The target was an iron-sulfur cluster assembly accessory protein from a Limisphaerales bacterium, or possibly one domain of it: MNDYTENESVVTLTETAATQIRQIQDSEPAAQGKFLRIFIEGIGCSGFQYGMGFDIERDGDIIQEFFGVKVVVDPESAIFLRGTEIDYKETPEGGVFTINNPNTPEGCDSCGGSCSR

The starting design was a 69-residue minibinder: SDRLMIYIAGGIQFRFLYRAEEDLVYASYFDNGEEHRYVFKAGEELYEKDDEAYNLLVYRFRRFIRRLQ

Computed backbone of the complex, before any changes:
Amino acid sequence: MNDYTENESVVTLTETAATQIRQIQDSEPAAQGKFLRIFIEGIGCSGFQYGMGFDIERDGDIIQEFFGVKVVVDPESAIFLRGTEIDYKETPEGGVFTINNPNTPEGCDSCGGSCSR
Amino acid sequence: SDRLMIYIAGGIQFRFLYRAEEDLVYASYFDNGEEHRYVFKAGEELYEKDDEAYNLLVYRFRRFIRRLQ
């Protein structure tokens, strides 16, 4: 039988996303020497609202590392972030991070509205 | 101290950079392929207007300020 108490990644960074994070850390004093913290900020009509910041490690954090980037996730957010992949897409105006999360709040309608809009 | 945060919500990525020496927040987001940039004082009181993306920025600004404290 499968063992669901696995030590698998909660969040995965693609190499492209990790490269961009390292560039930010190298250029921004606010990010230097800190871990990338990924968290659920809230739930809106369009699904989860995500935050990505730079922070120190705290007790209870799940700690991961991808391509030289240390990532921390608090245990509450980890429940909803399990299996999430973070990528980075370049556009002519600049790059954006994309979040591919297999876990969604009850459809797209956690506010009690319709997801048609 | 200085703080950098990125919020991703509603298909929009909002970036906030607080520079403590200036007590200023540099904010930006993309809407319809156009980058919108703002500079606010950290204590500035922002008001919604008839612009949905800007109103999301105002909400995110308030959340960002709470995290500075």
């Amino acid at each position: 039988m499968n063992d669901y108490t696995e030590n698998e990644s909660v969040v995965t960074l693609t190499e492209t996303a990790a490269t961009q994070i390292r560039q930010i850390q190298d250029s921004e004093p606010a990010a230097q020497g800190k871990f990338l913290r990924i968290f659920i900020e809230g739930i809106g009509c369009s699904g989860f609202q995500y935050g990505m910041g730079f922070d120190i490690e705290r007790d209870g954090d799940i700690i991961q590392e991808f391509f030289g980037v240390k990532v921390v996730v608090d245990p509450e957010s980890a429940i909803f972030l399990r299996g999430t992949e973070i990528d980075y897409k370049e556009t002519p105006e600049g790059g954006v991070f994309t979040i591919n999360n297999p876990n969604t709040p009850e459809g797209c309608d956690s506010c009690g509205g319709s997801c048609s809009r | 101290s200085d703080r950098l945060m990125i919020y991703i919500a509603g298909g929009i990525q909002f970036r906030f950079l607080y520079r403590a020496e200036e007590d200023l927040v540099y904010a930006s987001y993309f809407d319809n392929g156009e980058e919108h940039r703002y500079v606010f004082k950290a204590g500035e009181e922002l008001y919604e207007k008839d612009d949905e993306a800007y109103n999301l920025l105002v909400y995110r600004f308030r959340r960002f300020i709470r995290r500075l404290q």

The site lay mainly on the target's β-strands. In the binder's first strand, Ile6 and Ile8 formed backbone hydrogen bonds with target Met52 and Tyr50 and rested against target Phe97 and Ile99. Arginines from the binder's second strand paired with target Glu28, while those on its helix reached target Phe39, Glu41 and Gln49.

All structures and binding changes come from a model's prediction of each interface, not from measurement. Each mutant was compared with the template, the best design up to that point.

## Mutant 1: I8R and Q13N

Together, I8R and Q13N were predicted to weaken binding greatly. Binder Arg8 kept the contacts with target Tyr50 and Ile99 and added a hydrogen bond to the Phe97 backbone, while binder Asn13 reproduced the glutamine's contacts. A charge among hydrophobic side chains may have been costly, but the swaps were not separated.

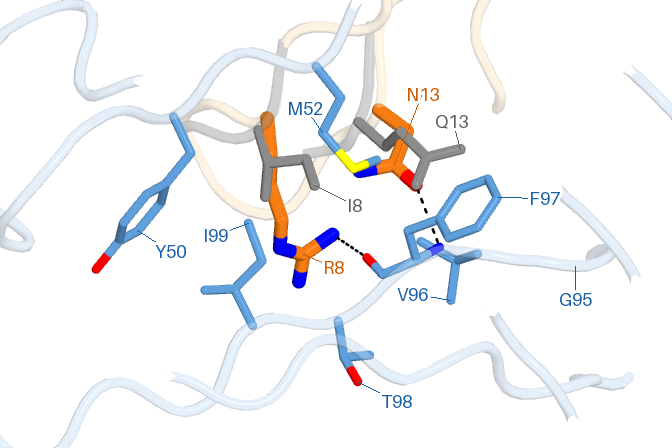
I8R and Q13N near target Tyr50, Val96, Phe97 and Ile99, with old side chains gray, new ones orange and target residues blue. In every panel, a dashed line is a polar contact in that particular model; only those that persist from model to model count as bonds in the text.

## Mutant 2: F30V

F30V was predicted to be tolerated. In the binder's third strand, Phe30 had leaned on target Glu93, which the smaller valine hardly reached. That packing apparently contributed little, and the template stayed unchanged.

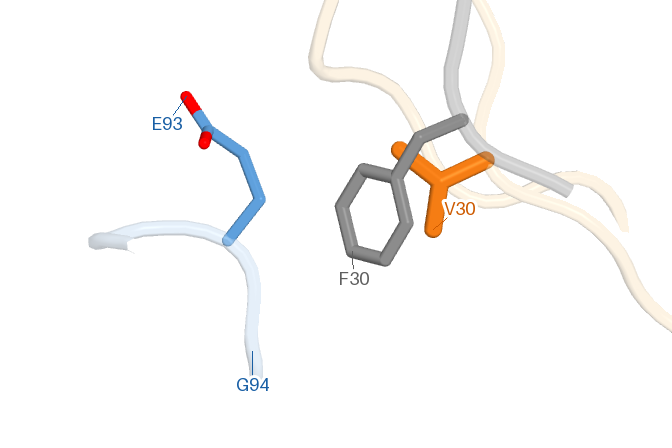
F30V beside target Glu93 and Gly94.

## Mutant 3: R3L and R67K

The mutant carrying R3L and R67K underperformed badly in silico. Binder position 3 remained at the fringe of the interface. On the helix, Lys67 still lay against target Phe39 but formed its salt bridge with Asp74 instead of Glu41, and binder Arg15 lost its bridge to target Glu28. Either swap could have been responsible.

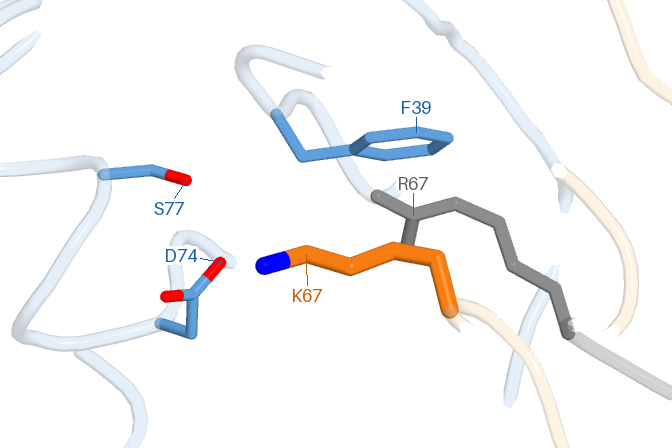
R67K with target Phe39, Asp74 and Ser77, the old binder superimposed on the new pose.

## Mutant 4: G10L

G10L was expected to hurt binding. In the loop after the binder's first strand, leucine only grazed target Ser46, as glycine had, and binder Met5 lost its packing against target Phe39. The added hydrophobic bulk seemed to find no partner at this polar spot.

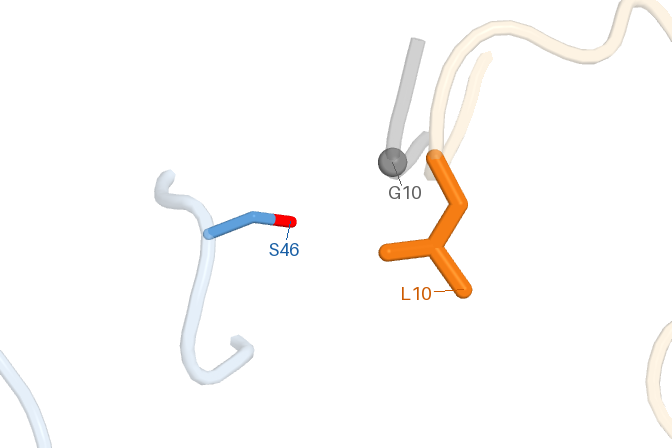
G10L beside target Ser46.

## Mutant 5: R3Y

R3Y was predicted to be highly damaging. Binder Arg3, in the first strand, had only brushed target Ala30 and Phe54, and tyrosine brushed Ala30 alone. Such faint contacts did not explain the result, although binder Arg15 again lost its salt bridge to target Glu28.

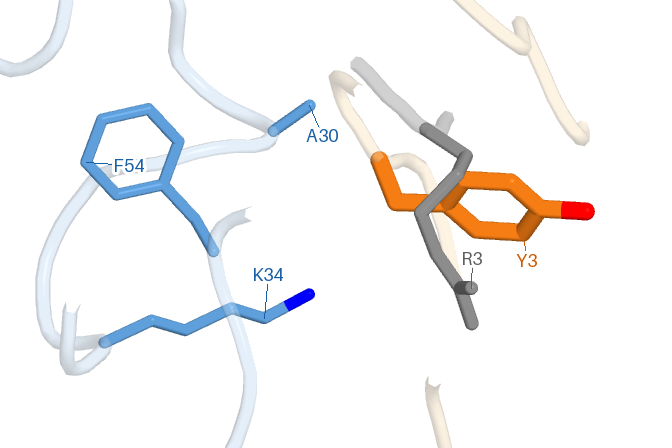
R3Y near target Ala30, Lys34 and Phe54.

## Mutant 6: F30H

With F30H, predicted binding was essentially unchanged. Histidine traded the phenyl ring's packing against target Glu93 for a hydrogen bond to that residue's backbone. The exchange appeared even and was not carried forward.

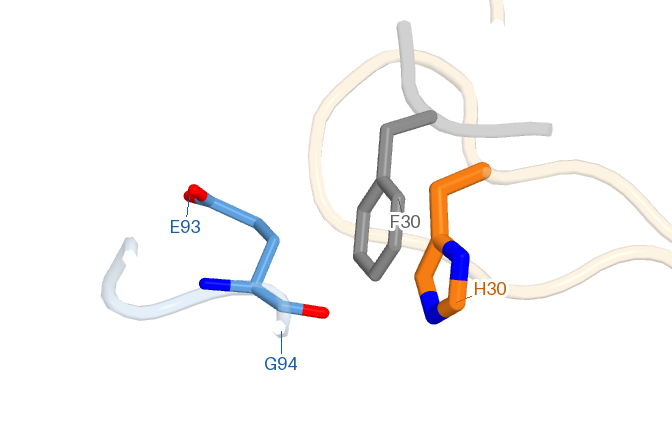
F30H beside target Glu93 and Gly94.

## Mutant 7: F30K

F30K performed on a par with the template in silico. Lysine also hydrogen-bonded to the backbone of target Glu93, without forming a salt bridge. Binder position 30 thus seemed indifferent to quite varied chemistry, and phenylalanine stayed.

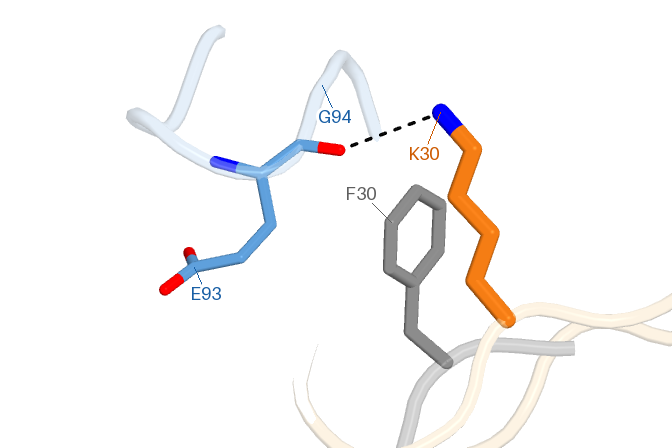
F30K next to target Glu93 and Gly94.

## Mutant 8: G10E

G10E was predicted to strengthen binding. Where glycine had scarcely met target Ser46, glutamate packed against it and hydrogen-bonded to the backbones of target Cys45 and Ser46 and the side chains of Ser46 and Gln49. A carboxylate can accept hydrogen bonds, which probably explains why it suited this loop better than leucine. This mutant became the template.

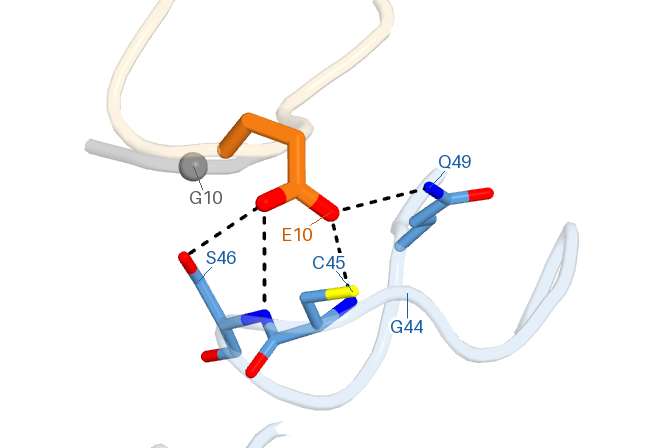
G10E with target Gly44, Cys45, Ser46 and Gln49.

## Mutant 9: I8V and A9L

Combining I8V with A9L was expected to hurt considerably. Binder Val8 still met target Tyr50 and Ile99, and binder Leu9 still met target Gln49, but neighbouring Glu10 lost its bonds to the target backbone at Cys45 and Ser46. The swaps may have shifted the binder's loop, at a cost that new contacts along the first strand did not repay.

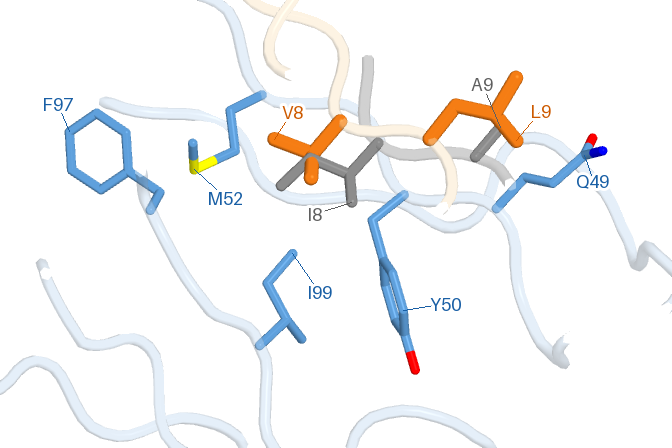
I8V and A9L near target Gln49, Tyr50, Phe97 and Ile99.

## Mutant 10: E10L and F30H

E10L with F30H was predicted to weaken binding sharply. Leucine gave up the glutamate's hydrogen bonds to target Cys45, Ser46 and Gln49, and histidine made only glancing contact with target Glu93. Binder Arg19 also lost its salt bridge to target Glu28. Because F30H alone had been neutral on the earlier template, E10L was the likelier cause.

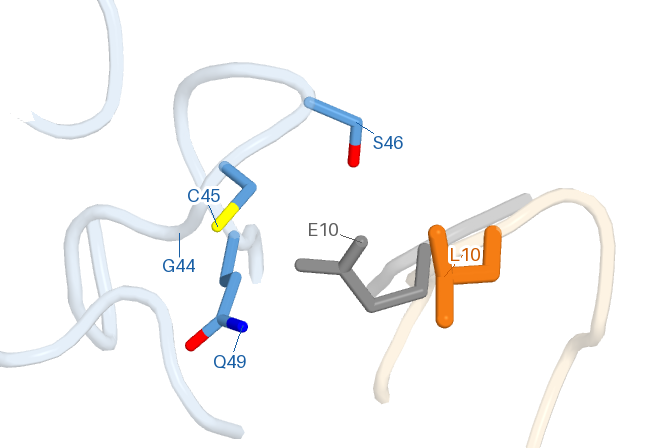
E10L with target Cys45, Ser46 and Gln49.

## Mutant 11: Y7W

Y7W underperformed the template in silico. In the binder's first strand, tyrosine had rested on target Glu41, and tryptophan additionally reached target Phe39 and Gly51. However, binder Glu10 lost its packing and backbone bond with target Ser46, suggesting that the larger ring was accommodated at the expense of nearby contacts.

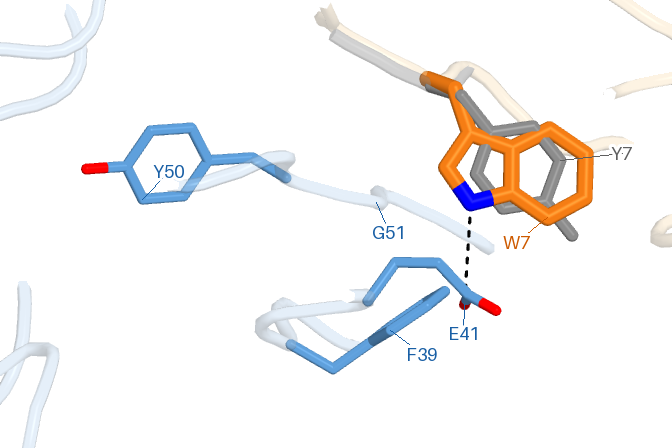
Y7W among target Phe39, Glu41, Tyr50 and Gly51.

## Mutant 12: I8F and R60F

The pair I8F and R60F was predicted to be advantageous. Binder Phe8 kept the backbone bond to target Tyr50 and extended its packing from Ile99 to Tyr50, Met52 and Phe97, apparently filling this hydrophobic patch more fully. On the binder's helix, Phe60 replaced a hydrogen bond to target Gln49 with packing against Gln49 and Glu41. Neither swap was tested alone, and both joined Glu10 in the new template.

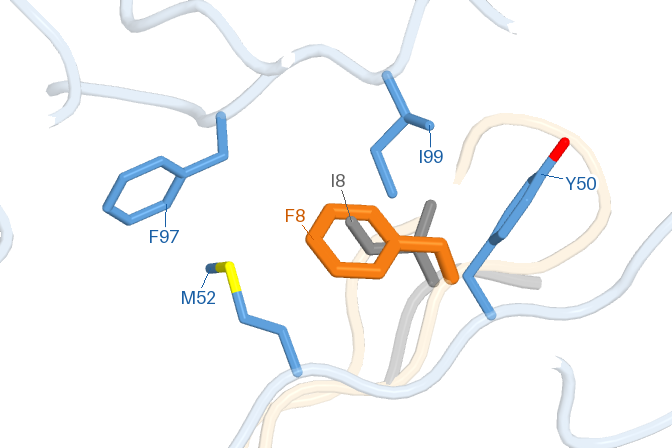
I8F among target Tyr50, Met52, Phe97 and Ile99.

## Mutant 13: M5W and F8V

M5W and F8V together were expected to hurt binding severely. In the binder's first strand, Trp5 touched target Phe39 and Gly53, as methionine had. Binder Val8 kept its backbone bond but packed against target Ile99 alone. Losing the ring's wider coverage was a plausible cause, though the bulk of tryptophan could also have mattered.

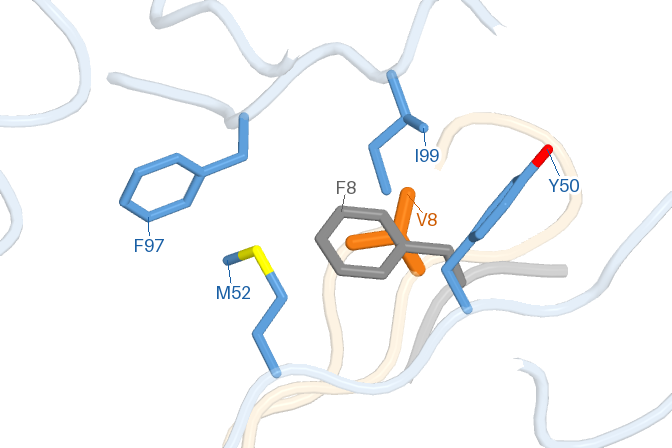
F8V among target Tyr50, Met52, Phe97 and Ile99.

## Mutant 14: E10G and F40W

E10G plus F40W was predicted to be tolerated. In this template, binder Glu10 retained only its hydrogen bond to target Ser46, so glycine may have had less to forfeit. Position 40, in the binder's fourth strand, made no consistent target contact with either side chain, although indirect compensation could not be excluded. Neither swap was kept.

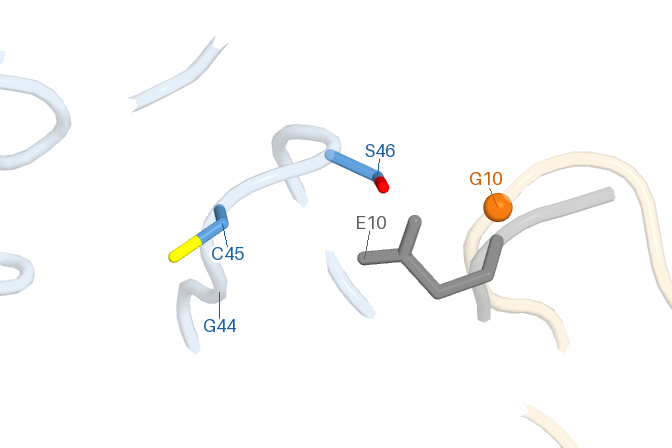
E10G beside target Gly44, Cys45 and Ser46.

## Mutant 15: D2L and I6E

The D2L and I6E mutant underperformed by a wide margin in silico. At binder position 2, leucine removed a negative charge near target Glu28 and moved from target Ala30 to Gly53, Phe54 and Asp55. Binder Glu6 kept the backbone bond to target Met52 but lost the packing against Phe97. Placing a carboxylate by these nonpolar residues seemed the likelier liability, but it was not isolated.

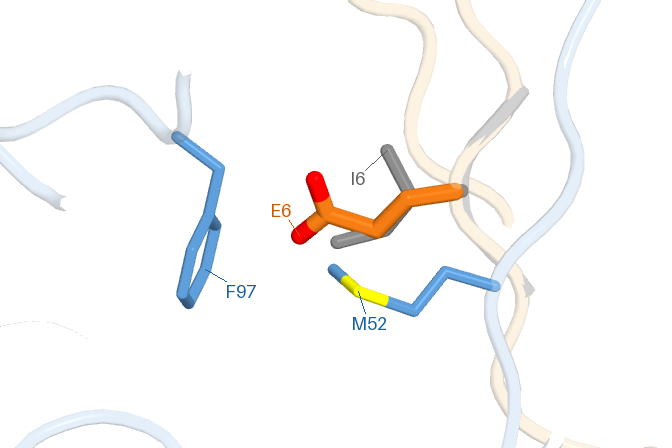
I6E beside target Met52 and Phe97.

## Mutant 16: F8I and F60N

F8I with F60N was predicted to be very damaging. Binder Ile8 kept its backbone bond but packed only against target Ile99, and the short Asn60 lost hold of target Glu41 and Gln49. Both aromatic contacts disappeared at once, so their separate contributions remained unknown.

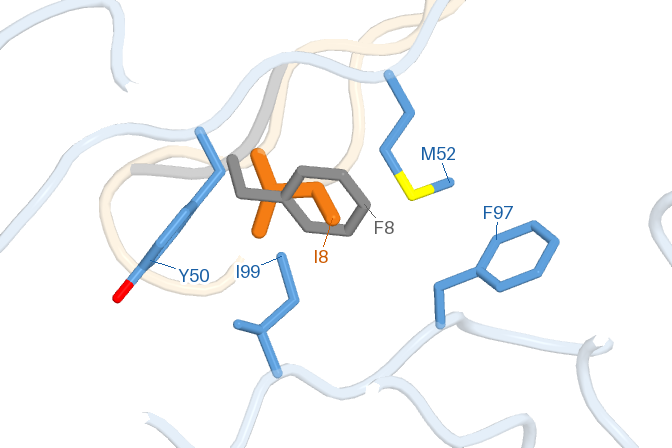
F8I among target Tyr50, Met52, Phe97 and Ile99.

## The final design

Mutant 12, carrying I8F, G10E and R60F, was the best overall and far outperformed the starting design in silico: SDRLMIYFAEGIQFRFLYRAEEDLVYASYFDNGEEHRYVFKAGEELYEKDDEAYNLLVYFFRRFIRRLQ

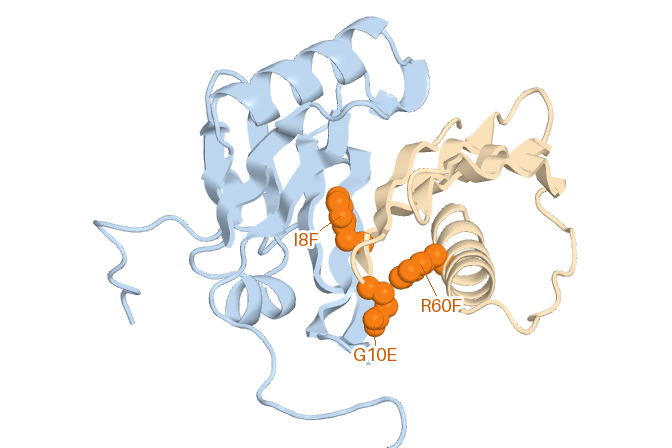
The final complex, with the target pale blue, the binder pale orange and side chains that differ from the start as orange spheres.

## What the target wants

The predictions favored a binder strand paired with the backbone of target Tyr50 and Met52, presenting hydrophobic side chains at binder positions 6 and 8 to target Phe97 and Ile99. The best combination had isoleucine at 6 and phenylalanine at 8, together with phenylalanine at helix position 60 against target Glu41 and Gln49. At binder position 10, glutamate was favored beside target Ser46, although it appeared less important once both phenylalanines were present.

The best design also kept salt bridges from binder Arg19 to target Glu28 and from binder Arg63 and Arg67 to target Glu41, none of them tested in isolation. Binder position 30 accepted every side chain tried.

On the binder, the predictions disfavored tyrosine in place of Arg3, tryptophan at 7 and leucine at 10. With less certainty, because the swaps came in pairs, they also argued against charge at 6 or 8, smaller side chains at 8 or 60, and lysine at 67.